# Side-chain replacements in a minibinder against dTTP/UTP pyrophosphatase

The target is dTTP/UTP pyrophosphatase from Bacteroidota.

Target sequence: MFKNLINKKIILASKSSRRQELLKGLGLSFEIKTKEIDEDFPNTIEACNVATFLAKKKAKAFELSIDEILITSDTTVLLTDRILNKPKNSQEAIEMLQSLSGNTHEVCTGVCIKSANREVIFSDFTSVTFKPLSMNEIEYYIKHFQPFDKAGSYGIQEWIGFIGIEKIEGCYYNVMGLPLSKLYQELLDF

Starting binder sequence: RTSEEELAFSRDMIAMLQGLMRDLEDAGRLRTEEGRDAYQLLQYALRLWRMRRASMEAQVAAERAQ

Here is the predicted structure of the unmutated complex.
């Protein structure tokens, strides 16, 4: 399908099994390479731009050969103007899920596609609405699913999404961490 | 968690999803927009877990052949 990428080595810079599964779904062969980076960002960046900022920052950590194309991404959970990061512990996860309970929030994934001589940065937004969640439901989810590697303390594809998410407006895969529809189009045009 | 444990977990998730979808159908929830939205989300999740199960089946088979 991607005739423009035939002689290119695709690199996904993500340890997320979700992003790896999603990218495989586009029919791409790729390698996984990651580098540790400092995920700090300036206080002056609006919350809606943090995911693209961090995706670009991750991409800057790589030096690429002429035949390499790098894909990086970052996912931000936004409740109003508040960013919900990965929780540090169970208590933080509880507090995050309580704040999302009965509310609509936005999920923004930023993506950077980079080669030796080109860089494309874009994002996608999805609205997600939770029913009111009981404390028992929140505690069960945290105990059994350990969502400490996830912004907002949840994965839509996990039990809490099955029982707790009433509606989304936008791309489901964007909530999982990779906006496949937009990524597909950007890769075609790369 | 081993590949066999991951496979078993994926089968459990698929069964749970199928049960939740059946519950919505049996309760008549597909007659409402809210019920149809919930059902569609379960369909997305089910498709993803079936893909994961298939991947784990292949991995377990490859490990057993070694």
């Amino acid at each position: 399908m991607f005739k423009n990428l035939i002689n290119k080595k695709i690199i996904l810079a993500s340890k997320s099994s979700r992003r790896q599964e999603l990218l495989k779904g586009l029919g791409l062969s790729f390698e996984i390479k990651t580098k540790e980076i400092d995920e700090d960002f300036p206080n002056t960046i609006e919350a809606c731009n943090v995911a693209t900022f961090l995706a670009k920052k991750k991409a800057k950590a790589f030096e690429l050969s002429i035949d390499e194309i790098l894909i990086t991404s970052d996912t931000t959970v936004l409740l109003t103007d508040r960013i919900l990061n990965k929780p540090k512990n169970s208590q933080e996860a509880i507090e995050m899920l309580q704040s999302l309970s009965g509310n609509t929030h936005e999920v923004c994934t930023g993506v950077c596609i980079k080669s030796a001589n080109r860089e494309v940065i874009f994002s996608d937004f999805t609205s997600v609405t939770f029913k009111p969640l009981s404390m028992n439901e929140i505690e069960y989810y945290i105990k059994h699913f350990q969502p400490f590697d996830k912004a907002g303390s949840y994965g839509i594809q996990e039990w809490i999404g099955f029982i707790g998410i009433e509606k989304i407006e936008g791309c489901y895969y964007n909530v999982m961490g990779l906006p496949l529809s937009k990524l597909y189009q950007e890769l075609l045009d790369f | 968690r081993t590949s066999e444990e991951e496979l078993a977990f994926s089968r459990d998730m698929i069964a749970m999803l199928q049960g939740l979808m059946r519950d919505l159908e049996d309760a008549g929830r597909l007659r409402t927009e809210e019920g149809r939205d919930a059902y569609q989300l379960l369909q997305y999740a089910l498709r993803l877990w079936r893909m994961r199960r298939a991947s784990m089946e292949a991995q377990v088979a490859a490990e057993r052949a070694q």

None of these binders has been made or assayed; all structures and binding effects are computed predictions.

## Round 1: leucine 20 to phenylalanine

Once leucine 20 to phenylalanine is introduced, the predicted interaction with the target weakens. The replacement puts a larger, aromatic side chain on the binder's first helix. Neither design can be placed reliably on the target, so contacts cannot explain the result. The starting design remains the running best.

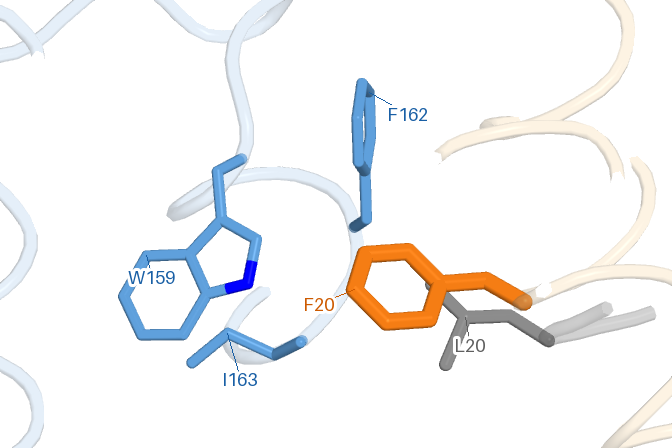
Leucine 20 to phenylalanine, with the old side chain in gray, the new one in orange, and target Trp159, Phe162 and Ile163 in blue. Here and below, any dashes link polar atoms that lie close in one sampled model; some don't hold up in repeat predictions, and the text doesn't count them.

## Round 2: leucine 20 to phenylalanine and tyrosine 44 to isoleucine

The computed binding call for leucine 20 to phenylalanine with tyrosine 44 to isoleucine is a gain. The binder now takes a well-defined position: its Phe20 rests against target Trp159, Phe162 and Ile163, and its Ile44, on the second helix, meets target Tyr172 and Tyr173.

Since Phe20 alone fares worse, the replacement at 44 makes the difference, at least with Phe20 present. A compact hydrocarbon may fit against the two target rings better than another tyrosine does. Both replacements are carried forward.

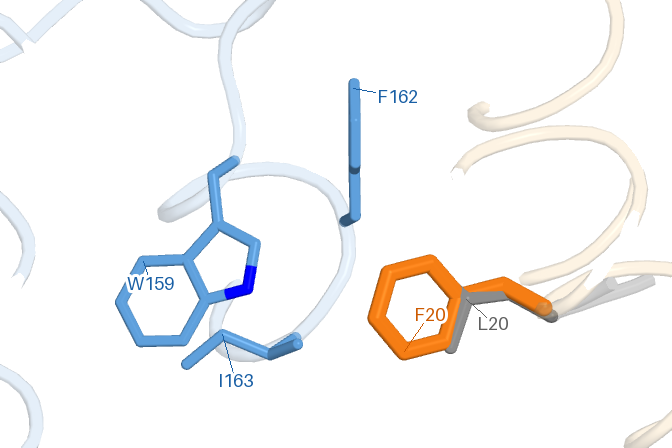
Leucine 20 to phenylalanine beside target Trp159, Phe162 and Ile163.

## Round 3: isoleucine 44 to glutamine

Introduced into the binder, isoleucine 44 to glutamine gives a predicted affinity that is severely compromised. Ile44 covers target Tyr172 and Tyr173, whereas the variant has no dependable placement. Glutamine's amide probably pays a price for leaving water to lie against these rings. Ile44 stays.

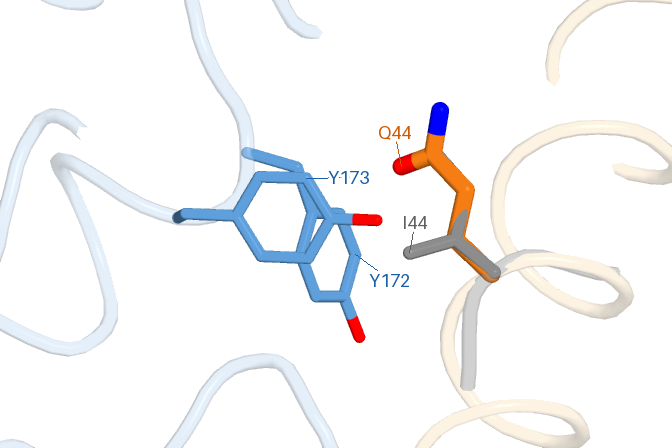
Isoleucine 44 to glutamine, overlaid on the earlier pose, with target Tyr172 and Tyr173.

## Round 4: phenylalanine 9 to tyrosine

With phenylalanine 9 to tyrosine in place, the modelled interaction weakens. Phe9, on the binder's first helix, lies against target Phe145. Tyrosine adds only a hydroxyl, which may be awkward to accommodate at this nonpolar contact, though the variant's geometry is uncertain. Phe9 is kept.

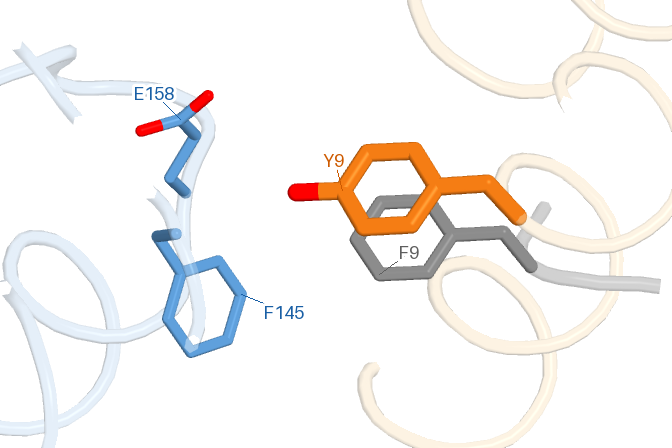
Phenylalanine 9 to tyrosine near target Phe145 and Glu158.

## Round 5: leucine 48 to isoleucine

For leucine 48 to isoleucine, the prediction is a loss of binding. From the binder's second helix, Leu48 reaches target Tyr172, Tyr173 and Met176; the variant's contacts are unresolved. Isoleucine is the same size but branches nearer the backbone, suggesting that shape and reach matter here. The running best is unchanged.

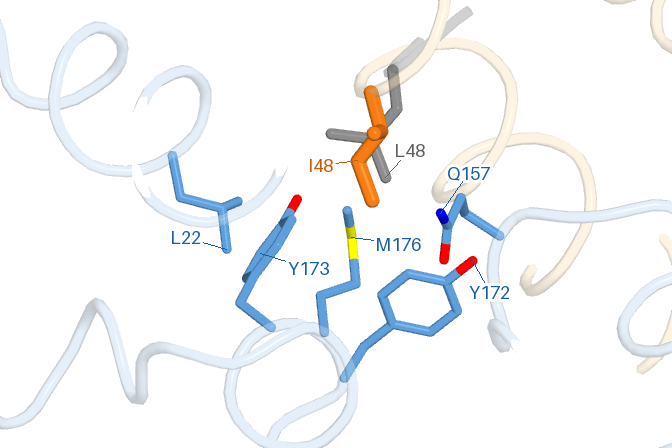
Leucine 48 to isoleucine among target Leu22, Gln157, Tyr172, Tyr173 and Met176.

## Round 6: arginine 52 to asparagine

Changing arginine 52 to asparagine gives a much lower expected affinity. Arg52, on the binder's second helix, forms a salt bridge with target Glu21. Short, neutral asparagine cannot reproduce that charge pair, which plausibly explains why the variant finds no clear binding position. Arg52 remains.

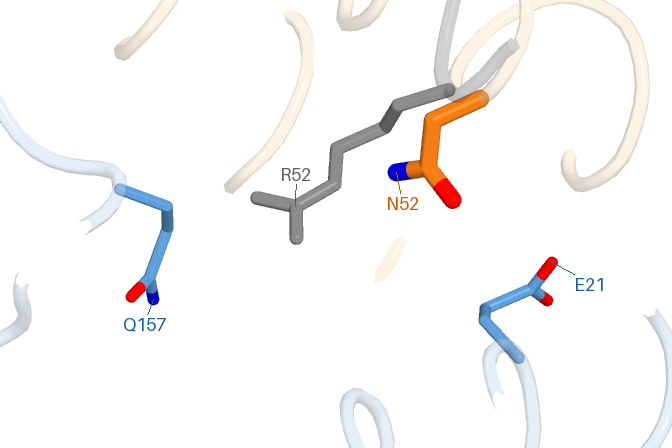
Arginine 52 to asparagine with target Glu21 and Gln157.

## Round 7: leucine 41 to tyrosine and arginine 52 to tryptophan

Once leucine 41 to tyrosine and arginine 52 to tryptophan are introduced, the computed interaction weakens sharply. Binder Leu41 ordinarily nestles against target Ile165, Ile168 and Tyr172, where tyrosine may be too bulky, and tryptophan gives up the salt bridge to target Glu21. The new complex is poorly defined, and the two effects cannot be separated. Neither replacement is kept.

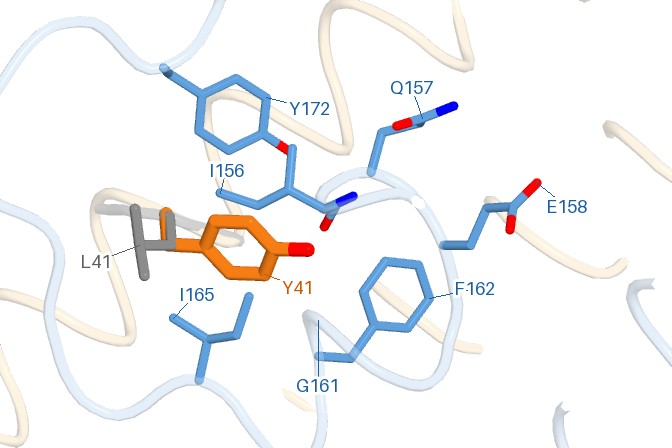
Leucine 41 to tyrosine, overlaid on the earlier pose, with target residues including Phe162, Ile165 and Tyr172.

## Round 8: isoleucine 44 to leucine

The predicted binding call for isoleucine 44 to leucine is a large loss. The fit against target Tyr172 and Tyr173 gives way to an uncertain arrangement. Leucine is similarly hydrophobic, so polarity alone cannot account for this position. Tyrosine, glutamine and leucine all lack isoleucine's branch at the beta carbon, which may be what suits the two rings. Ile44 is retained.

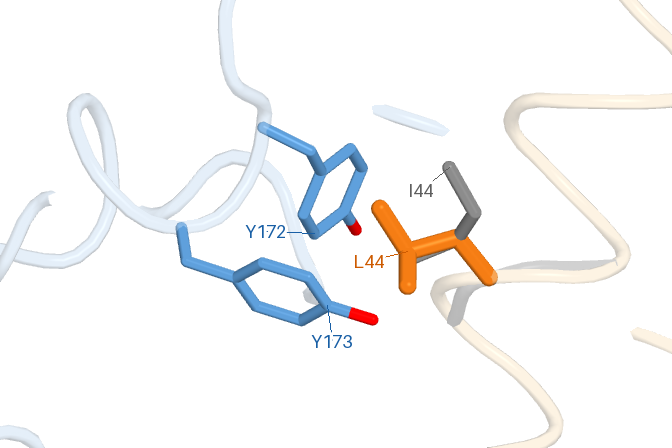
Isoleucine 44 to leucine, superimposed on the earlier pose, beside target Tyr172 and Tyr173.

## Round 9: alanine 45 to threonine

Introduced into the binder, alanine 45 to threonine greatly reduces the modelled affinity. Ala45, on the second helix, only grazes target Gln157, Phe162 and Tyr172. Light contact need not mean spare room: threonine may crowd these neighbors, and it also favors helices less. No trustworthy structure distinguishes these explanations. Ala45 stays.

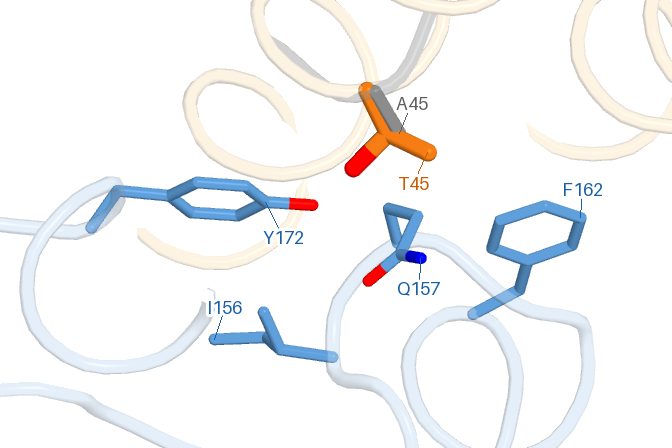
Alanine 45 to threonine, overlaid on the earlier pose, among target Ile156, Gln157, Phe162 and Tyr172.

## Round 10: phenylalanine 20 to leucine and tryptophan 49 to histidine

When phenylalanine 20 to leucine accompanies tryptophan 49 to histidine, the predicted interaction becomes far weaker. In the running best, Phe20 touches target Trp159, Phe162 and Ile163, while the binder's Trp49 donates a hydrogen bond to the backbone of target Gln157. Both new side chains are smaller and may fall short, but their placement is unclear and neither can be singled out. Both are dropped.

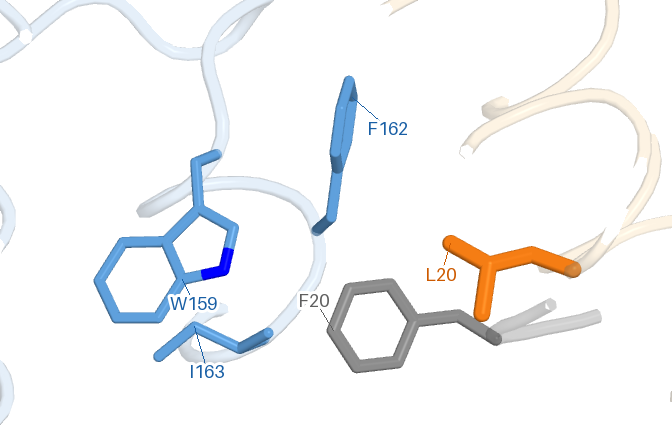
Phenylalanine 20 to leucine near target Trp159, Phe162 and Ile163.

## Round 11: phenylalanine 9 to glutamate and phenylalanine 20 to histidine

The computed result for phenylalanine 9 to glutamate with phenylalanine 20 to histidine is a heavy loss of binding. The original rings cover target Phe145 and the patch around target Phe162, respectively. Charged or polar groups probably suit these oily surfaces poorly, although each replacement's share is unknown and no convincing complex emerges. The running best stands.

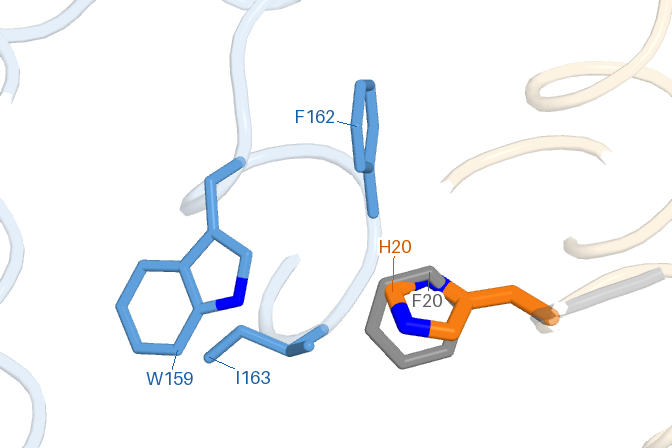
Phenylalanine 20 to histidine, superimposed on the earlier pose, with target Trp159, Phe162 and Ile163.

## Round 12: phenylalanine 9 to isoleucine and tryptophan 49 to lysine

Together, phenylalanine 9 to isoleucine and tryptophan 49 to lysine leave the expected affinity badly compromised. The binder loses both the ring that meets target Phe145 and the rigid indole that bonds to target Gln157, and its orientation becomes doubtful. Either loss could be responsible, and neither replacement is adopted.

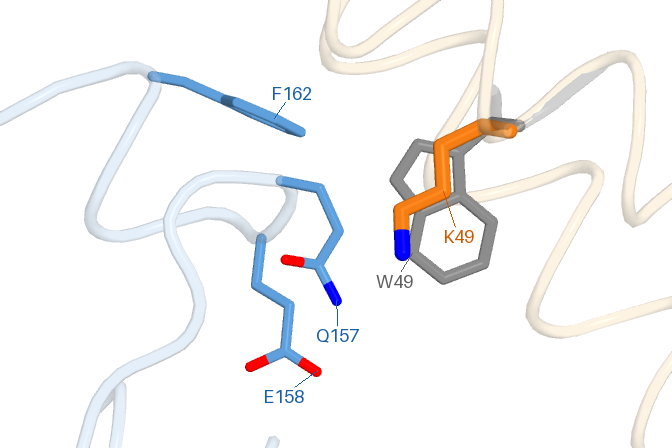
Tryptophan 49 to lysine, overlaid on the earlier pose, near target Gln157, Glu158 and Phe162.

## Round 13: tryptophan 49 to phenylalanine

Once tryptophan 49 to phenylalanine is introduced, the modelled interaction weakens greatly. Phenylalanine is aromatic but lacks the indole NH that bonds to the backbone of target Gln157. The variant cannot be positioned with confidence, yet this single replacement suggests that the hydrogen bond, the larger ring or both are important. Trp49 remains.

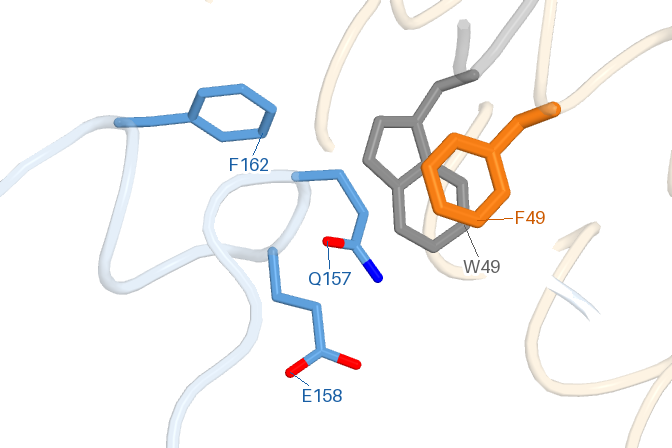
Tryptophan 49 to phenylalanine beside target Gln157, Glu158 and Phe162.

## Round 14: glutamate 34 to asparagine

The binding call for glutamate 34 to asparagine is a large predicted loss. Glu34, early in the binder's second helix, merely brushes target Glu166, and the variant has no settled placement, so contacts do not explain the result. Asparagine might destabilize the helix. Glu34 is kept.

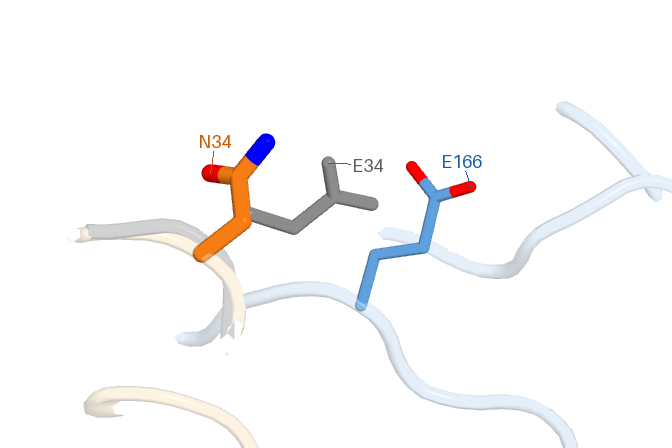
Glutamate 34 to asparagine, superimposed on the earlier pose, with target Glu166.

## Round 15: leucine 17 to alanine

Introduced into the binder, leucine 17 to alanine gives a computed affinity that is much improved. Both side chains contact target Phe162 from the first helix, but with alanine present, binder Ala45 also settles against target Gln157. Trimming the side chain to a methyl plausibly lets the helices seat more closely. Ala17 joins the running best.

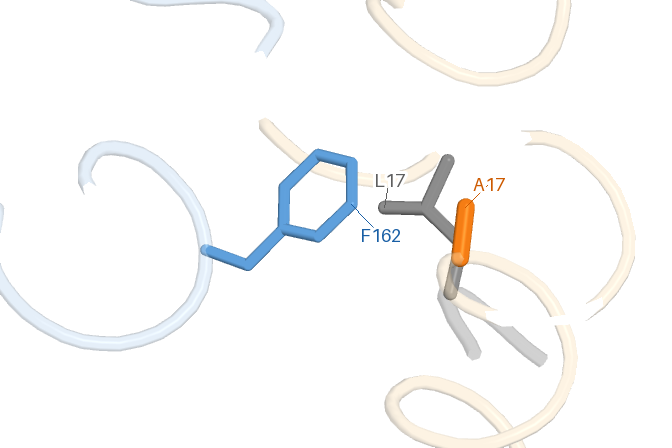
Leucine 17 to alanine next to target Phe162.

## Round 16: phenylalanine 20 to isoleucine

With phenylalanine 20 to isoleucine in place, the predicted interaction persists about unaltered. Ile20 keeps contact with target Phe162 but loses target Trp159 and Ile163, and binder Ala45 no longer presses on target Gln157. Those contacts appear dispensable here, or are offset in some unseen way. Without a clear gain, Phe20 stays.

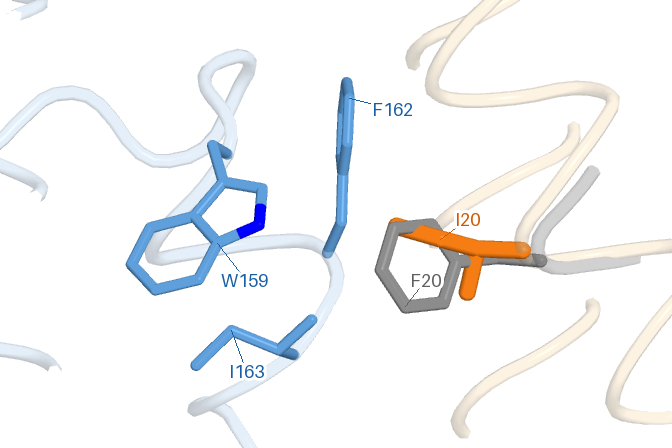
Phenylalanine 20 to isoleucine with target Trp159, Phe162 and Ile163.

## Round 17: leucine 48 to tyrosine

The modelled binding call for leucine 48 to tyrosine is a large gain. The side chain keeps target Met176 but exchanges target Tyr172 and Tyr173 for Arg18, Glu21 and Gln157. A long ring with a polar tip may suit this more polar region, which leucine does not contact and isoleucine is unlikely to reach. Binder Ala45 loses its packing against target Gln157, again suggesting that this contact is not essential. Tyr48 is carried forward.

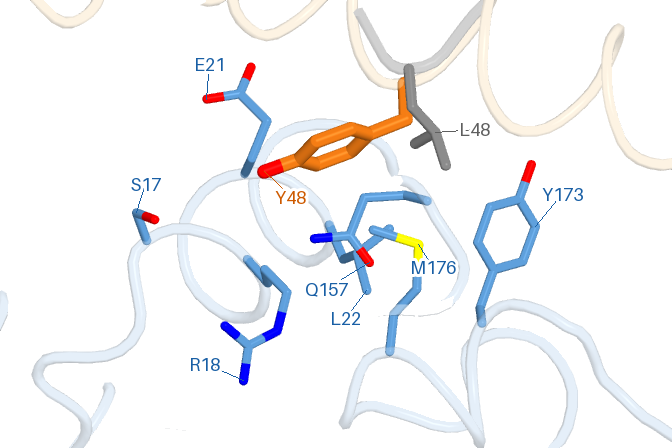
Leucine 48 to tyrosine among target residues including Arg18, Glu21, Gln157 and Met176.

## The overall best design

The design from round 17 ranks highest, far above the start, and its interface is predicted with confidence. It carries leucine 17 to alanine, leucine 20 to phenylalanine, tyrosine 44 to isoleucine and leucine 48 to tyrosine.

Its sequence: RTSEEELAFSRDMIAMAQGFMRDLEDAGRLRTEEGRDAYQLLQIALRYWRMRRASMEAQVAAERAQ

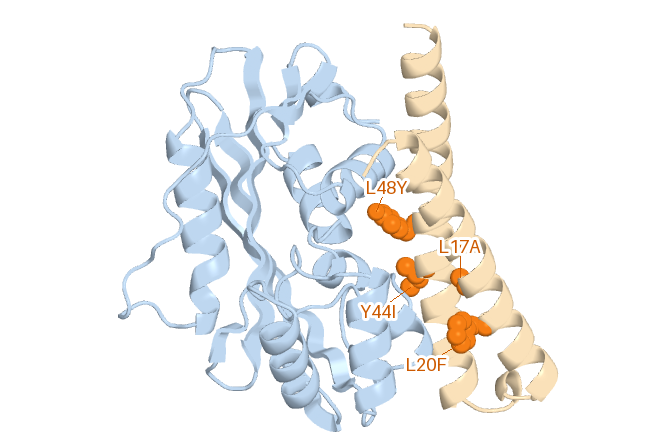
The whole complex, with the target in pale blue, the binder in pale orange and side chains that differ from the start as orange spheres.

## What this target wants from a binder

The predictions favor a hydrophobic face centered on target Phe162, which binder Met13, Met16, Ala17, Phe20, Leu42 and Ala45 surround. Small side chains are preferred at 17 and 45, while 20 accepts phenylalanine or isoleucine when Ala17 is present. Around this center, they favor phenylalanine at 9 against target Phe145 and, specifically, isoleucine at 44 against target Tyr172 and Tyr173. Binder Leu41 covers target Ile165, Ile168 and Tyr172, though it is never varied alone.

On the polar side, the models favor tyrosine at 48 reaching toward target Arg18 and Glu21, tryptophan at 49 bonding to the backbone of target Gln157, and arginine at 52 pairing with target Glu21. That glutamate also touches binder Met51 and accepts a hydrogen bond from binder Ser55.

The predictions argue against polar groups at binder positions 9 and 44, extra bulk at 17 and 45, and giving up the indole at 49 or the positive charge at 52. They also disfavor asparagine at 34, for reasons the contacts leave open. Even exchanging leucine and isoleucine lowers predicted binding at 44 and 48, so side-chain shape deserves as much attention as hydrophobicity.